# Nanobody edits against the G domain of GTPase Era

The target is the Era-type G domain of GTPase Era from Corynebacterium glutamicum.

Target sequence: RSGFVSFVGRPNTGKSTLTNALVGEKIAITANQPETTRHPIRGLVHRDNAQIIVVDTPGLHRPRTLLGERLNEAVKDTYADVDLIGFTVPANEKIGPGDRWILEAVRKVSPKTPILGIITKADSVSRDLVAAQLMAVHELLGGNSEVVPVSSTSGENVETLIKVMTDLLPE

Starting nanobody, numbered sequentially rather than by an antibody scheme: EVQLVESGGGLVQPGGSLTLSCAASGFTVSTYDMAWYRQAPGKKRELVAGIFRWGIPYYADSVKGRFTISRDNAKNSVYLQMNSLRAEDTAVYYCAAIYYGGRLGDSIDYWGQGTLVTVSS

The predicted pose of the binder on its target:
Amino acid sequence: RSGFVSFVGRPNTGKSTLTNALVGEKIAITANQPETTRHPIRGLVHRDNAQIIVVDTPGLHRPRTLLGERLNEAVKDTYADVDLIGFTVPANEKIGPGDRWILEAVRKVSPKTPILGIITKADSVSRDLVAAQLMAVHELLGGNSEVVPVSSTSGENVETLIKVMTDLLPE
Amino acid sequence: EVQLVESGGGLVQPGGSLTLSCAASGFTVSTYDMAWYRQAPGKKRELVAGIFRWGIPYYADSVKGRFTISRDNAKNSVYLQMNSLRAEDTAVYYCAAIYYGGRLGDSIDYWGQGTLVTVSS
Repeated sequence: RSGFVSFVGRPNTGKSTLTNALVGEKIAITANQPETTRHPIRGLVHRDNAQIIVVDTPGLHRPRTLLGERLNEAVKDTYADVDLIGFTVPANEKIGPGDRWILEAVRKVSPKTPILGIITKADSVSRDLVAAQLMAVHELLGGNSEVVPVSSTSGENVETLIKVMTDLLPE
Repeated sequence: EVQLVESGGGLVQPGGSLTLSCAASGFTVSTYDMAWYRQAPGKKRELVAGIFRWGIPYYADSVKGRFTISRDNAKNSVYLQMNSLRAEDTAVYYCAAIYYGGRLGDSIDYWGQGTLVTVSS
């Protein structure tokens, strides 16, 4: 019920906006703790009996850097310290090779870490397009991962996303 | 114990309408993705329509505009309104529920026993 979460995805998928929506709702930011993570803490989400520590995992949005230059022990240690990965895909953009590359890279580096699908900007498209993206992200992740549509600006499903993430975190 | 019980199938003429019901027990329908599938004789089971637990419906191209899926949380039931029925809609229709639990890689599928819809003149 407490743990470290990192959001990954192509640039401009709404990761920072999502983090701000999660953190900005009555949350104190904790100081960095070097022995618990190798990367800056972006924020803390505090709820009854649950704490979600959002961390920054640099290099994942740069596919060639992640695969060609920096597949090293520091990158492996970063993903070994993260308890849950939130894979972000915006509702208004098609899934493409960049998304598939990031997913493959994450799974190679951290094969045991659970991956949660997050559709950002869900309020930016019609319900039919959200349904199509839900189906596409479920298929991308292999059909066994939860996928949550959220709108960081309206707050829709943000609390539900927190509950889903909490259920996936260790005690 | 999870159960899905379909009802409302029957014989209907082309152009007619029929409403299928799926009553659920052992779980709450709003916590599952719910779907209708159908299987015609000698064919594979195919998706007809679904509704994500978020309340968002989706449809196969062959039924879009003619069929409407809905969910009634108070009755713990899912419905399929079928309008403008055609002979190719003849099939056994199955209700399905999909639960993506909190554990990595786990999903759970439950199926009903099916209800027969025959569209014939």

All structures and binding effects are computed predictions, not measurements.

## 1. Position 100

The first mutant changes binder tyrosine 100 to glycine in CDR3. The template, meaning the best design so far, is the starting nanobody, which has no reliable pose from which to read contacts. The prediction for this edit: binding is flat, and equally poor. Removing the ring does not settle the pose.

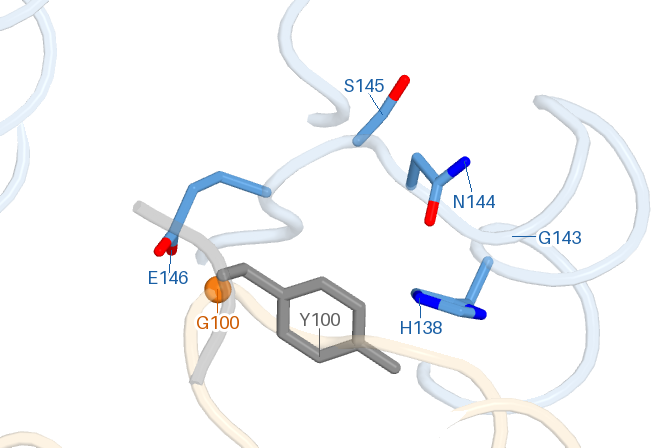
Tyrosine 100 (gray, old) to glycine (orange, new), with target His138 and Gly143 through Glu146 (blue). Dashes in these pictures mark polar contacts in a single prediction; some don't hold up in repeat predictions, and the text doesn't count them.

## 2. Positions 52 and 102

The edits are phenylalanine 52 to methionine in CDR2 and glycine 102 to alanine in CDR3, neither with known contacts. If they were made, binding would probably stay just as poor. Placement remains uncertain, and neither is kept.

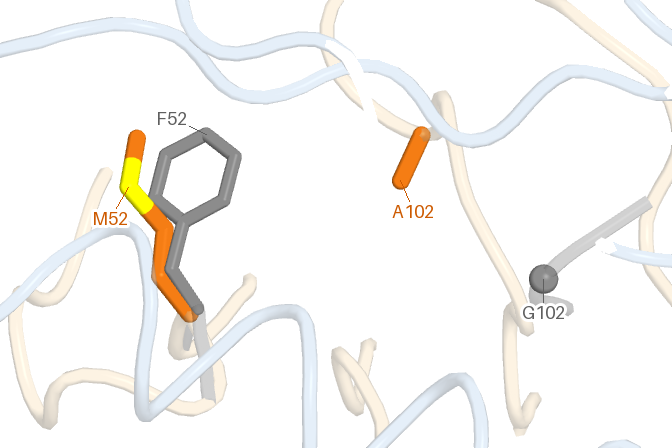
Phenylalanine 52 to methionine and glycine 102 to alanine, with the old binder overlaid on the new pose.

## 3. Positions 100 and 102

CDR3, still unplaced, takes tyrosine 100 to lysine and glycine 102 to asparagine. This mutant is predicted to be no different from the template in binding. Added charge and polarity yield no dependable pose, so the template stays.

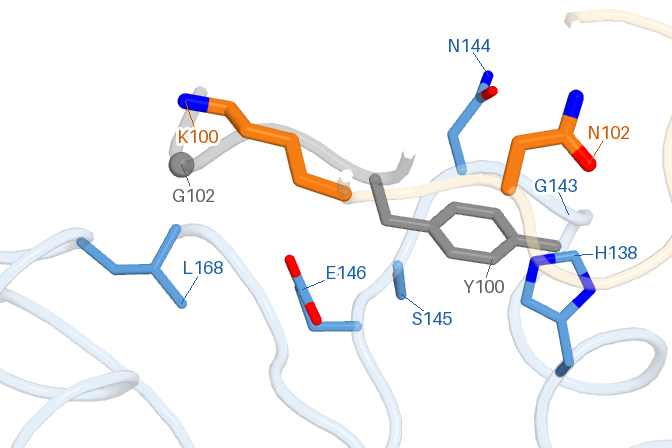
Tyrosine 100 to lysine and glycine 102 to asparagine, near target His138, Asn144 and Glu146.

## 4. Positions 57, 58 and 106

This mutant combines proline 57 to glutamate and tyrosine 58 to phenylalanine in CDR2 with aspartate 106 to histidine in CDR3. Against the template, predicted binding is a tie. Neither design offers trustworthy contacts, and the edits are dropped.

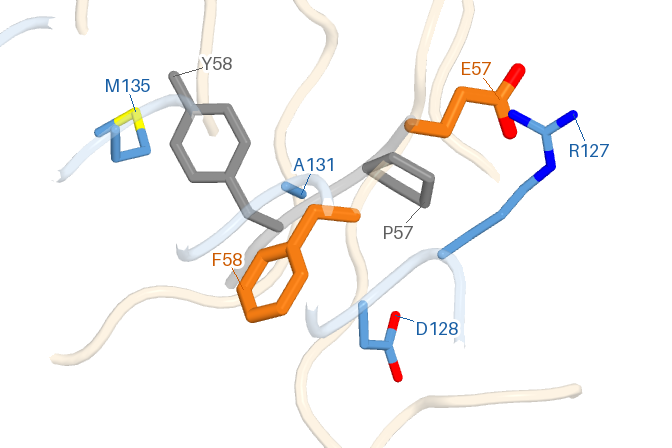
Proline 57 to glutamate and tyrosine 58 to phenylalanine, near target Arg127, Asp128, Ala131 and Met135.

## 5. Position 106

Binder aspartate 106 to tyrosine trades a negative charge for an aromatic ring. The computed call is flat binding. The pose is still unresolved, and the starting design remains the template.

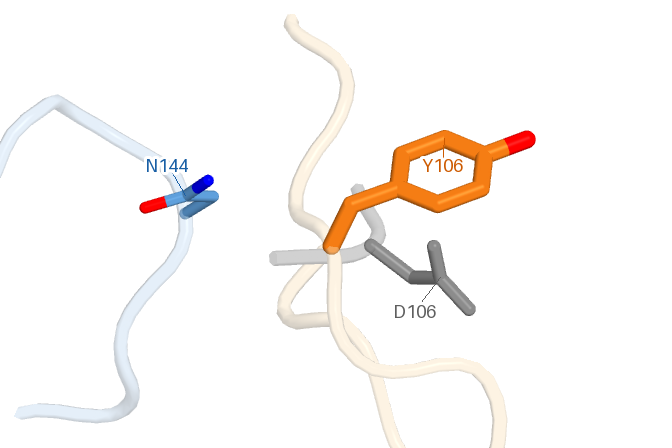
Aspartate 106 to tyrosine, near target Asn144.

## 6. Positions 100 and 104

The CDR3 edits are tyrosine 100 to arginine and leucine 104 to phenylalanine. If both were made, binding would probably be greatly improved, and this mutant becomes the template.

A defined pose emerges. Binder Arg100 lies against target Glu146 and forms a salt bridge with Asp167, while binder Phe104 rests on target Met135. Charge pairing and nonpolar packing plausibly anchor the loop, although neither edit is tested alone.

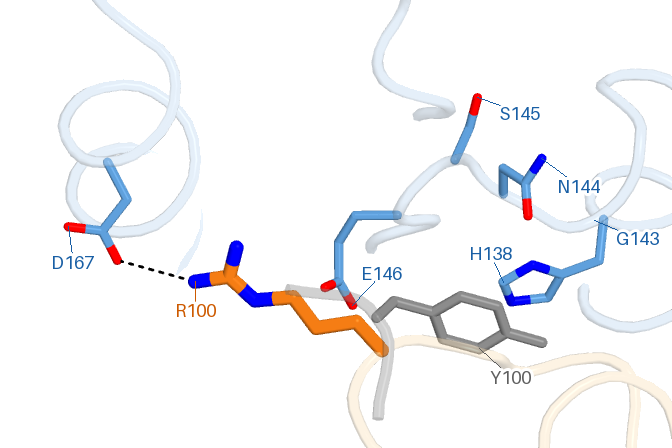
Tyrosine 100 to arginine, near target His138, Asn144, Glu146 and Asp167.

## 7. Positions 31, 103 and 105

Threonine 31 to serine in CDR1 accompanies arginine 103 to lysine and glycine 105 to glutamate in CDR3. Of these, only Arg103 has steady contacts, lying against target His138 and Glu139 and forming a salt bridge with the latter. The mutant is predicted to be a far weaker binder than the template and is discarded. Its pose becomes uncertain, possibly because the arginine's contacts are disturbed, but the three effects cannot be separated.

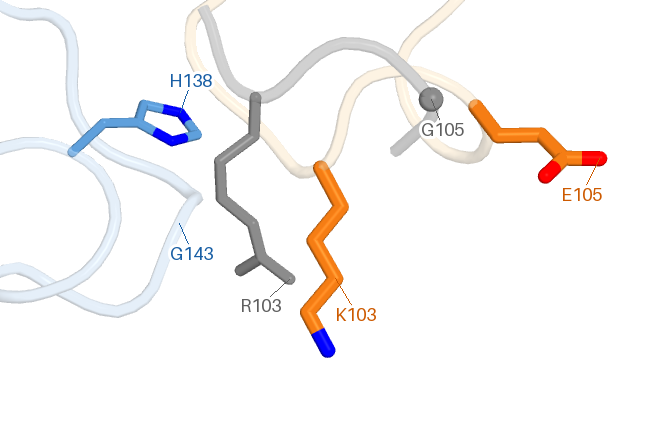
Arginine 103 to lysine and glycine 105 to glutamate, near target His138 and Gly143, with the old binder overlaid on the new pose.

## 8. Positions 52, 56 and 57

CDR2 takes phenylalanine 52 to arginine, isoleucine 56 to methionine and proline 57 to tryptophan. Phe52 covers target Ala131, Leu134 and Met135; Ile56 meets target Arg127, Val130 and Ala131; and Pro57 grazes that alanine. In predicted binding, a large advantage goes to the template, which stays. No reliable pose survives. This mostly nonpolar helix face may tolerate the added charge or bulk poorly.

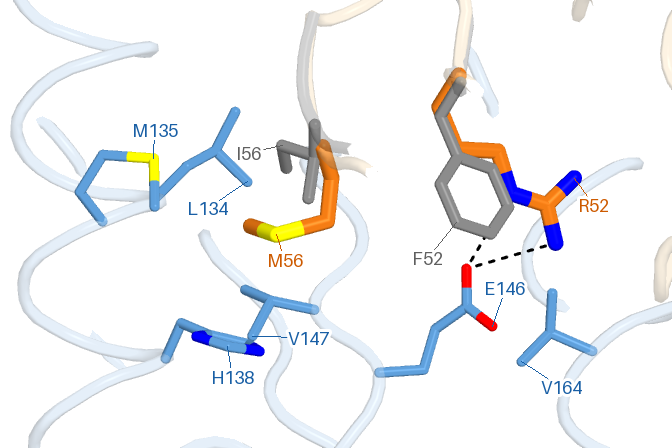
Phenylalanine 52 to arginine and isoleucine 56 to methionine, near target Leu134, Met135 and His138, with the old binder overlaid on the new pose.

## 9. Position 54

The edit is tryptophan 54 to tyrosine in CDR2. Trp54 sits against target Leu134, Val147, Val148, Pro149 and Thr160, and hydrogen bonds to the Val147 backbone. The prediction: binding is roughly flat, so tryptophan stays.

Tyr54 keeps all these contacts except Leu134. Elsewhere, binder Gly102 gains a backbone hydrogen bond with target Gly143, while binder Arg100 and Arg103 lose packing against target Glu146 and His138, respectively. Either aromatic hydrogen bond donor appears to suit position 54.

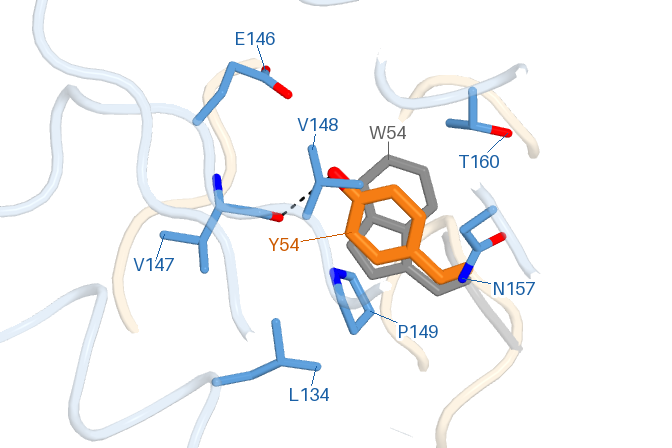
Tryptophan 54 to tyrosine, near target Leu134, Val147, Val148, Pro149 and Thr160.

## 10. Positions 102 and 103

This mutant changes binder glycine 102 to phenylalanine and arginine 103 to phenylalanine. Gly102 brushes target Met135 and His138, while Arg103 engages target His138 and Glu139. With these edits, binding would probably be severely compromised, and neither is kept. The nanobody can no longer be placed reliably. A ring replacing glycine may crowd the loop, and the lost salt bridge may contribute.

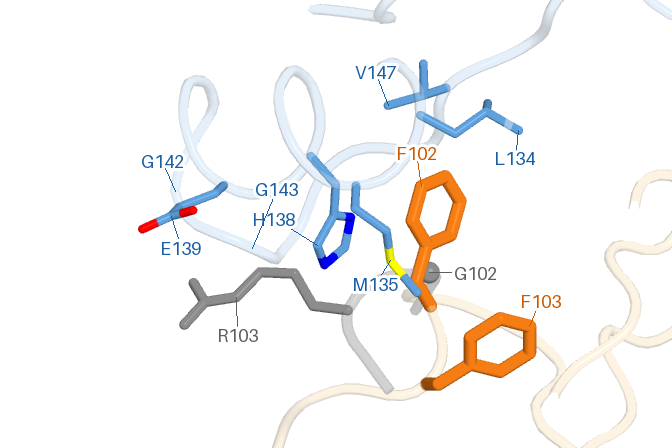
Glycine 102 and arginine 103 to phenylalanine, near target Met135, His138 and Glu139.

## 11. Position 107

Serine 107 to alanine removes a hydroxyl from a CDR3 residue with no lasting target contact. The mutant is predicted to be a slightly stronger binder than the template and replaces it. Ala107 also makes no steady contact, and binder Arg100 stops packing against target Glu146. The contacts do not explain the small gain.

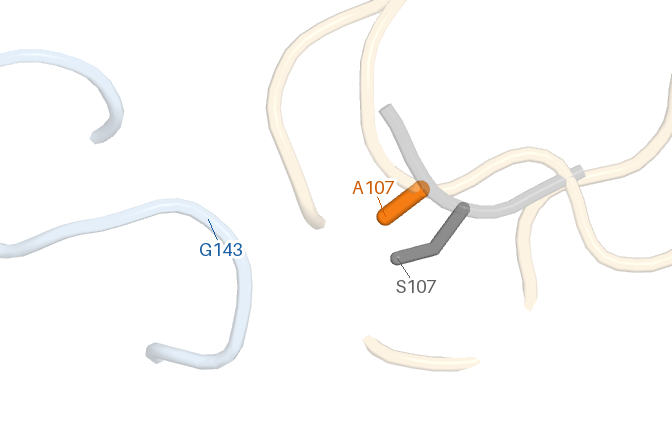
Serine 107 to alanine, near target Gly143.

## 12. Positions 33, 57 and 98

The edits are aspartate 33 to asparagine in CDR1, proline 57 to alanine in CDR2 and isoleucine 98 to threonine in CDR3. Only Pro57 reaches the target, lightly, at Ala131. The predicted advantage in binding goes to the template, which is retained.

Binder Asn33 grazes target His138, and Ala57 grazes target Asp128 and Ala131. Binder Phe52, Trp54 and Ile56 gain packing, but the Gly55 backbone loses its hydrogen bond to target Arg127. That loss may outweigh the extra packing.

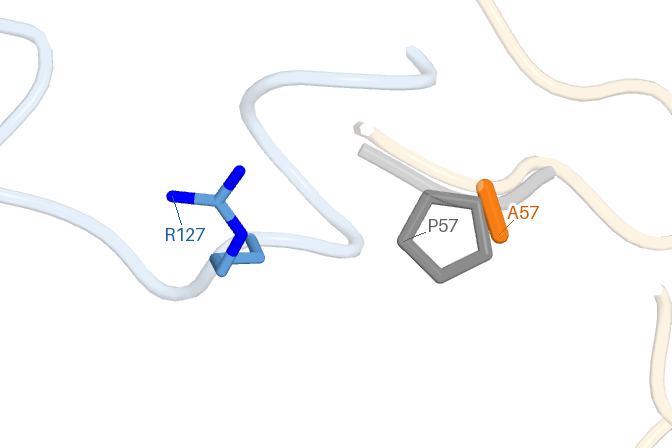
Proline 57 to alanine, near target Arg127.

## 13. Positions 33, 98 and 105

Binder aspartate 33 to asparagine and isoleucine 98 to threonine now accompany glycine 105 to glutamate. None of the old residues contacts the target steadily. The computed call: binding is down, and the template stays.

Glu105 skims target Met135, which loses its packing with binder Phe52 and Phe104. A backbone hydrogen bond to target His138 shifts from binder Gly101 to Gly102. The edits shared with mutant 12 may disturb support for the loops, though neither is isolated.

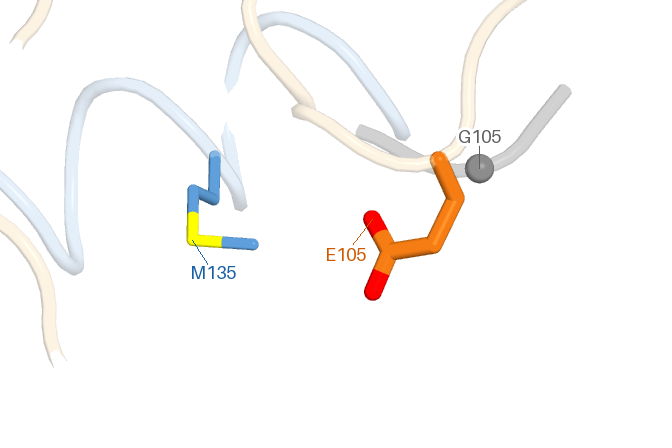
Glycine 105 to glutamate, near target Met135.

## 14. Positions 57, 103 and 105

This mutant combines proline 57 to alanine, arginine 103 to leucine and glycine 105 to glutamate. In the template, Pro57 brushes target Ala131, Arg103 lies against target His138 and Glu139, and Gly105 has no steady partner. If these edits were made, binding would probably be much improved, and all three are carried forward.

Leu103 rests on target Met135, while contacts at binder positions 57 and 105 are unchanged. Binder Ile56 gains target Leu134 as Phe52 leaves target Ala131. The binder's Gly101 backbone now hydrogen bonds to that of target Ser145, and Gly102 takes over its bond to target His138. Leucine's nonpolar fit against methionine is a plausible cause, since the other edits also occur in poorer mutants, but the gain belongs to the combination.

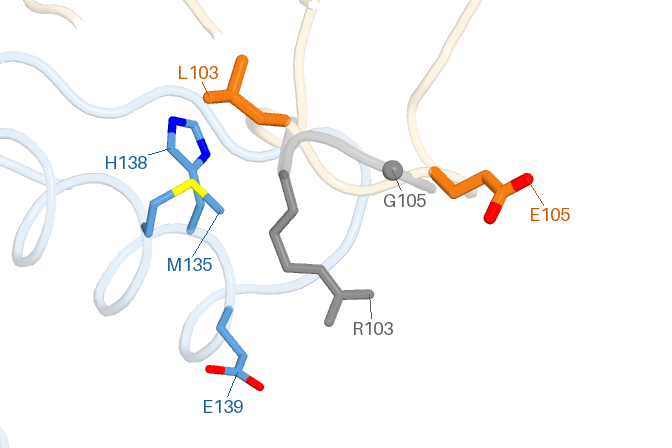
Arginine 103 to leucine and glycine 105 to glutamate, near target Met135, His138 and Glu139.

## 15. Positions 56, 103 and 104

The binder edits are isoleucine 56 to tyrosine, leucine 103 to phenylalanine and phenylalanine 104 to glycine. Ile56 contacts target Val130, Ala131 and Leu134. Leu103 and Phe104 share target Met135, with Phe104 also reaching target His138 and Glu139. Against the template, predicted binding is about a tie, and the edits are not kept.

Tyr56 adds target Arg127 and Pro149, Phe103 retains target Met135, and Gly104 has no steady contact. Target Ala131 passes from binder Tyr58 to Phe52, and binder Arg100 regains packing against target Glu146. The broader reach of Tyr56 may offset the missing ring.

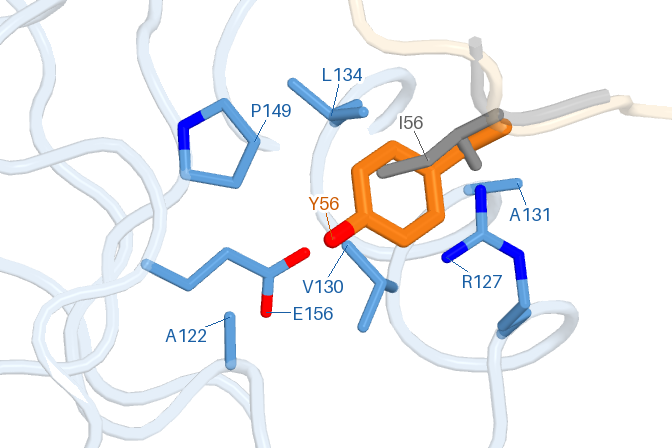
Isoleucine 56 to tyrosine, near target Arg127, Val130, Ala131, Leu134 and Pro149.

## What the predictions favor

Mutant 14 is the best design, with a confidently modelled interface and far better predicted binding than the start. It carries Ala57, Arg100, Leu103, Phe104, Glu105 and Ala107.

Final sequence: EVQLVESGGGLVQPGGSLTLSCAASGFTVSTYDMAWYRQAPGKKRELVAGIFRWGIAYYADSVKGRFTISRDNAKNSVYLQMNSLRAEDTAVYYCAAIYRGGLFEDAIDYWGQGTLVTVSS

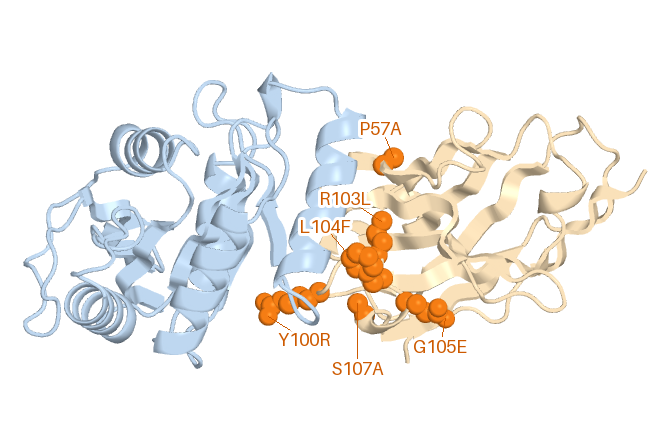
The final complex, with the target pale blue, the binder pale orange and side chains that differ from the start as orange spheres.

The predictions favor nonpolar and aromatic side chains over the target helix bearing Val130, Ala131, Leu134 and Met135, supplied by binder Phe52, Ile56, Tyr58, Leu103 and Phe104. Some of this bulk can apparently be redistributed. Binder position 54 suits tryptophan or tyrosine, which cover the neighboring target strand and hydrogen bond to its backbone.

Polar contacts complete the modelled interface. Positively charged binder Arg53 and Arg100 form salt bridges with target Glu146, and the backbones of binder Gly55, Gly101 and Gly102 bond to target Arg127, Ser145 and His138, respectively.

The predictions disfavor charge at binder position 52 combined with bulk at 57, paired aromatic rings at 102 and 103, Lys103 alongside Ser31 and Glu105, and Asn33 with Thr98. Each caution rests on combined edits rather than on a single residue.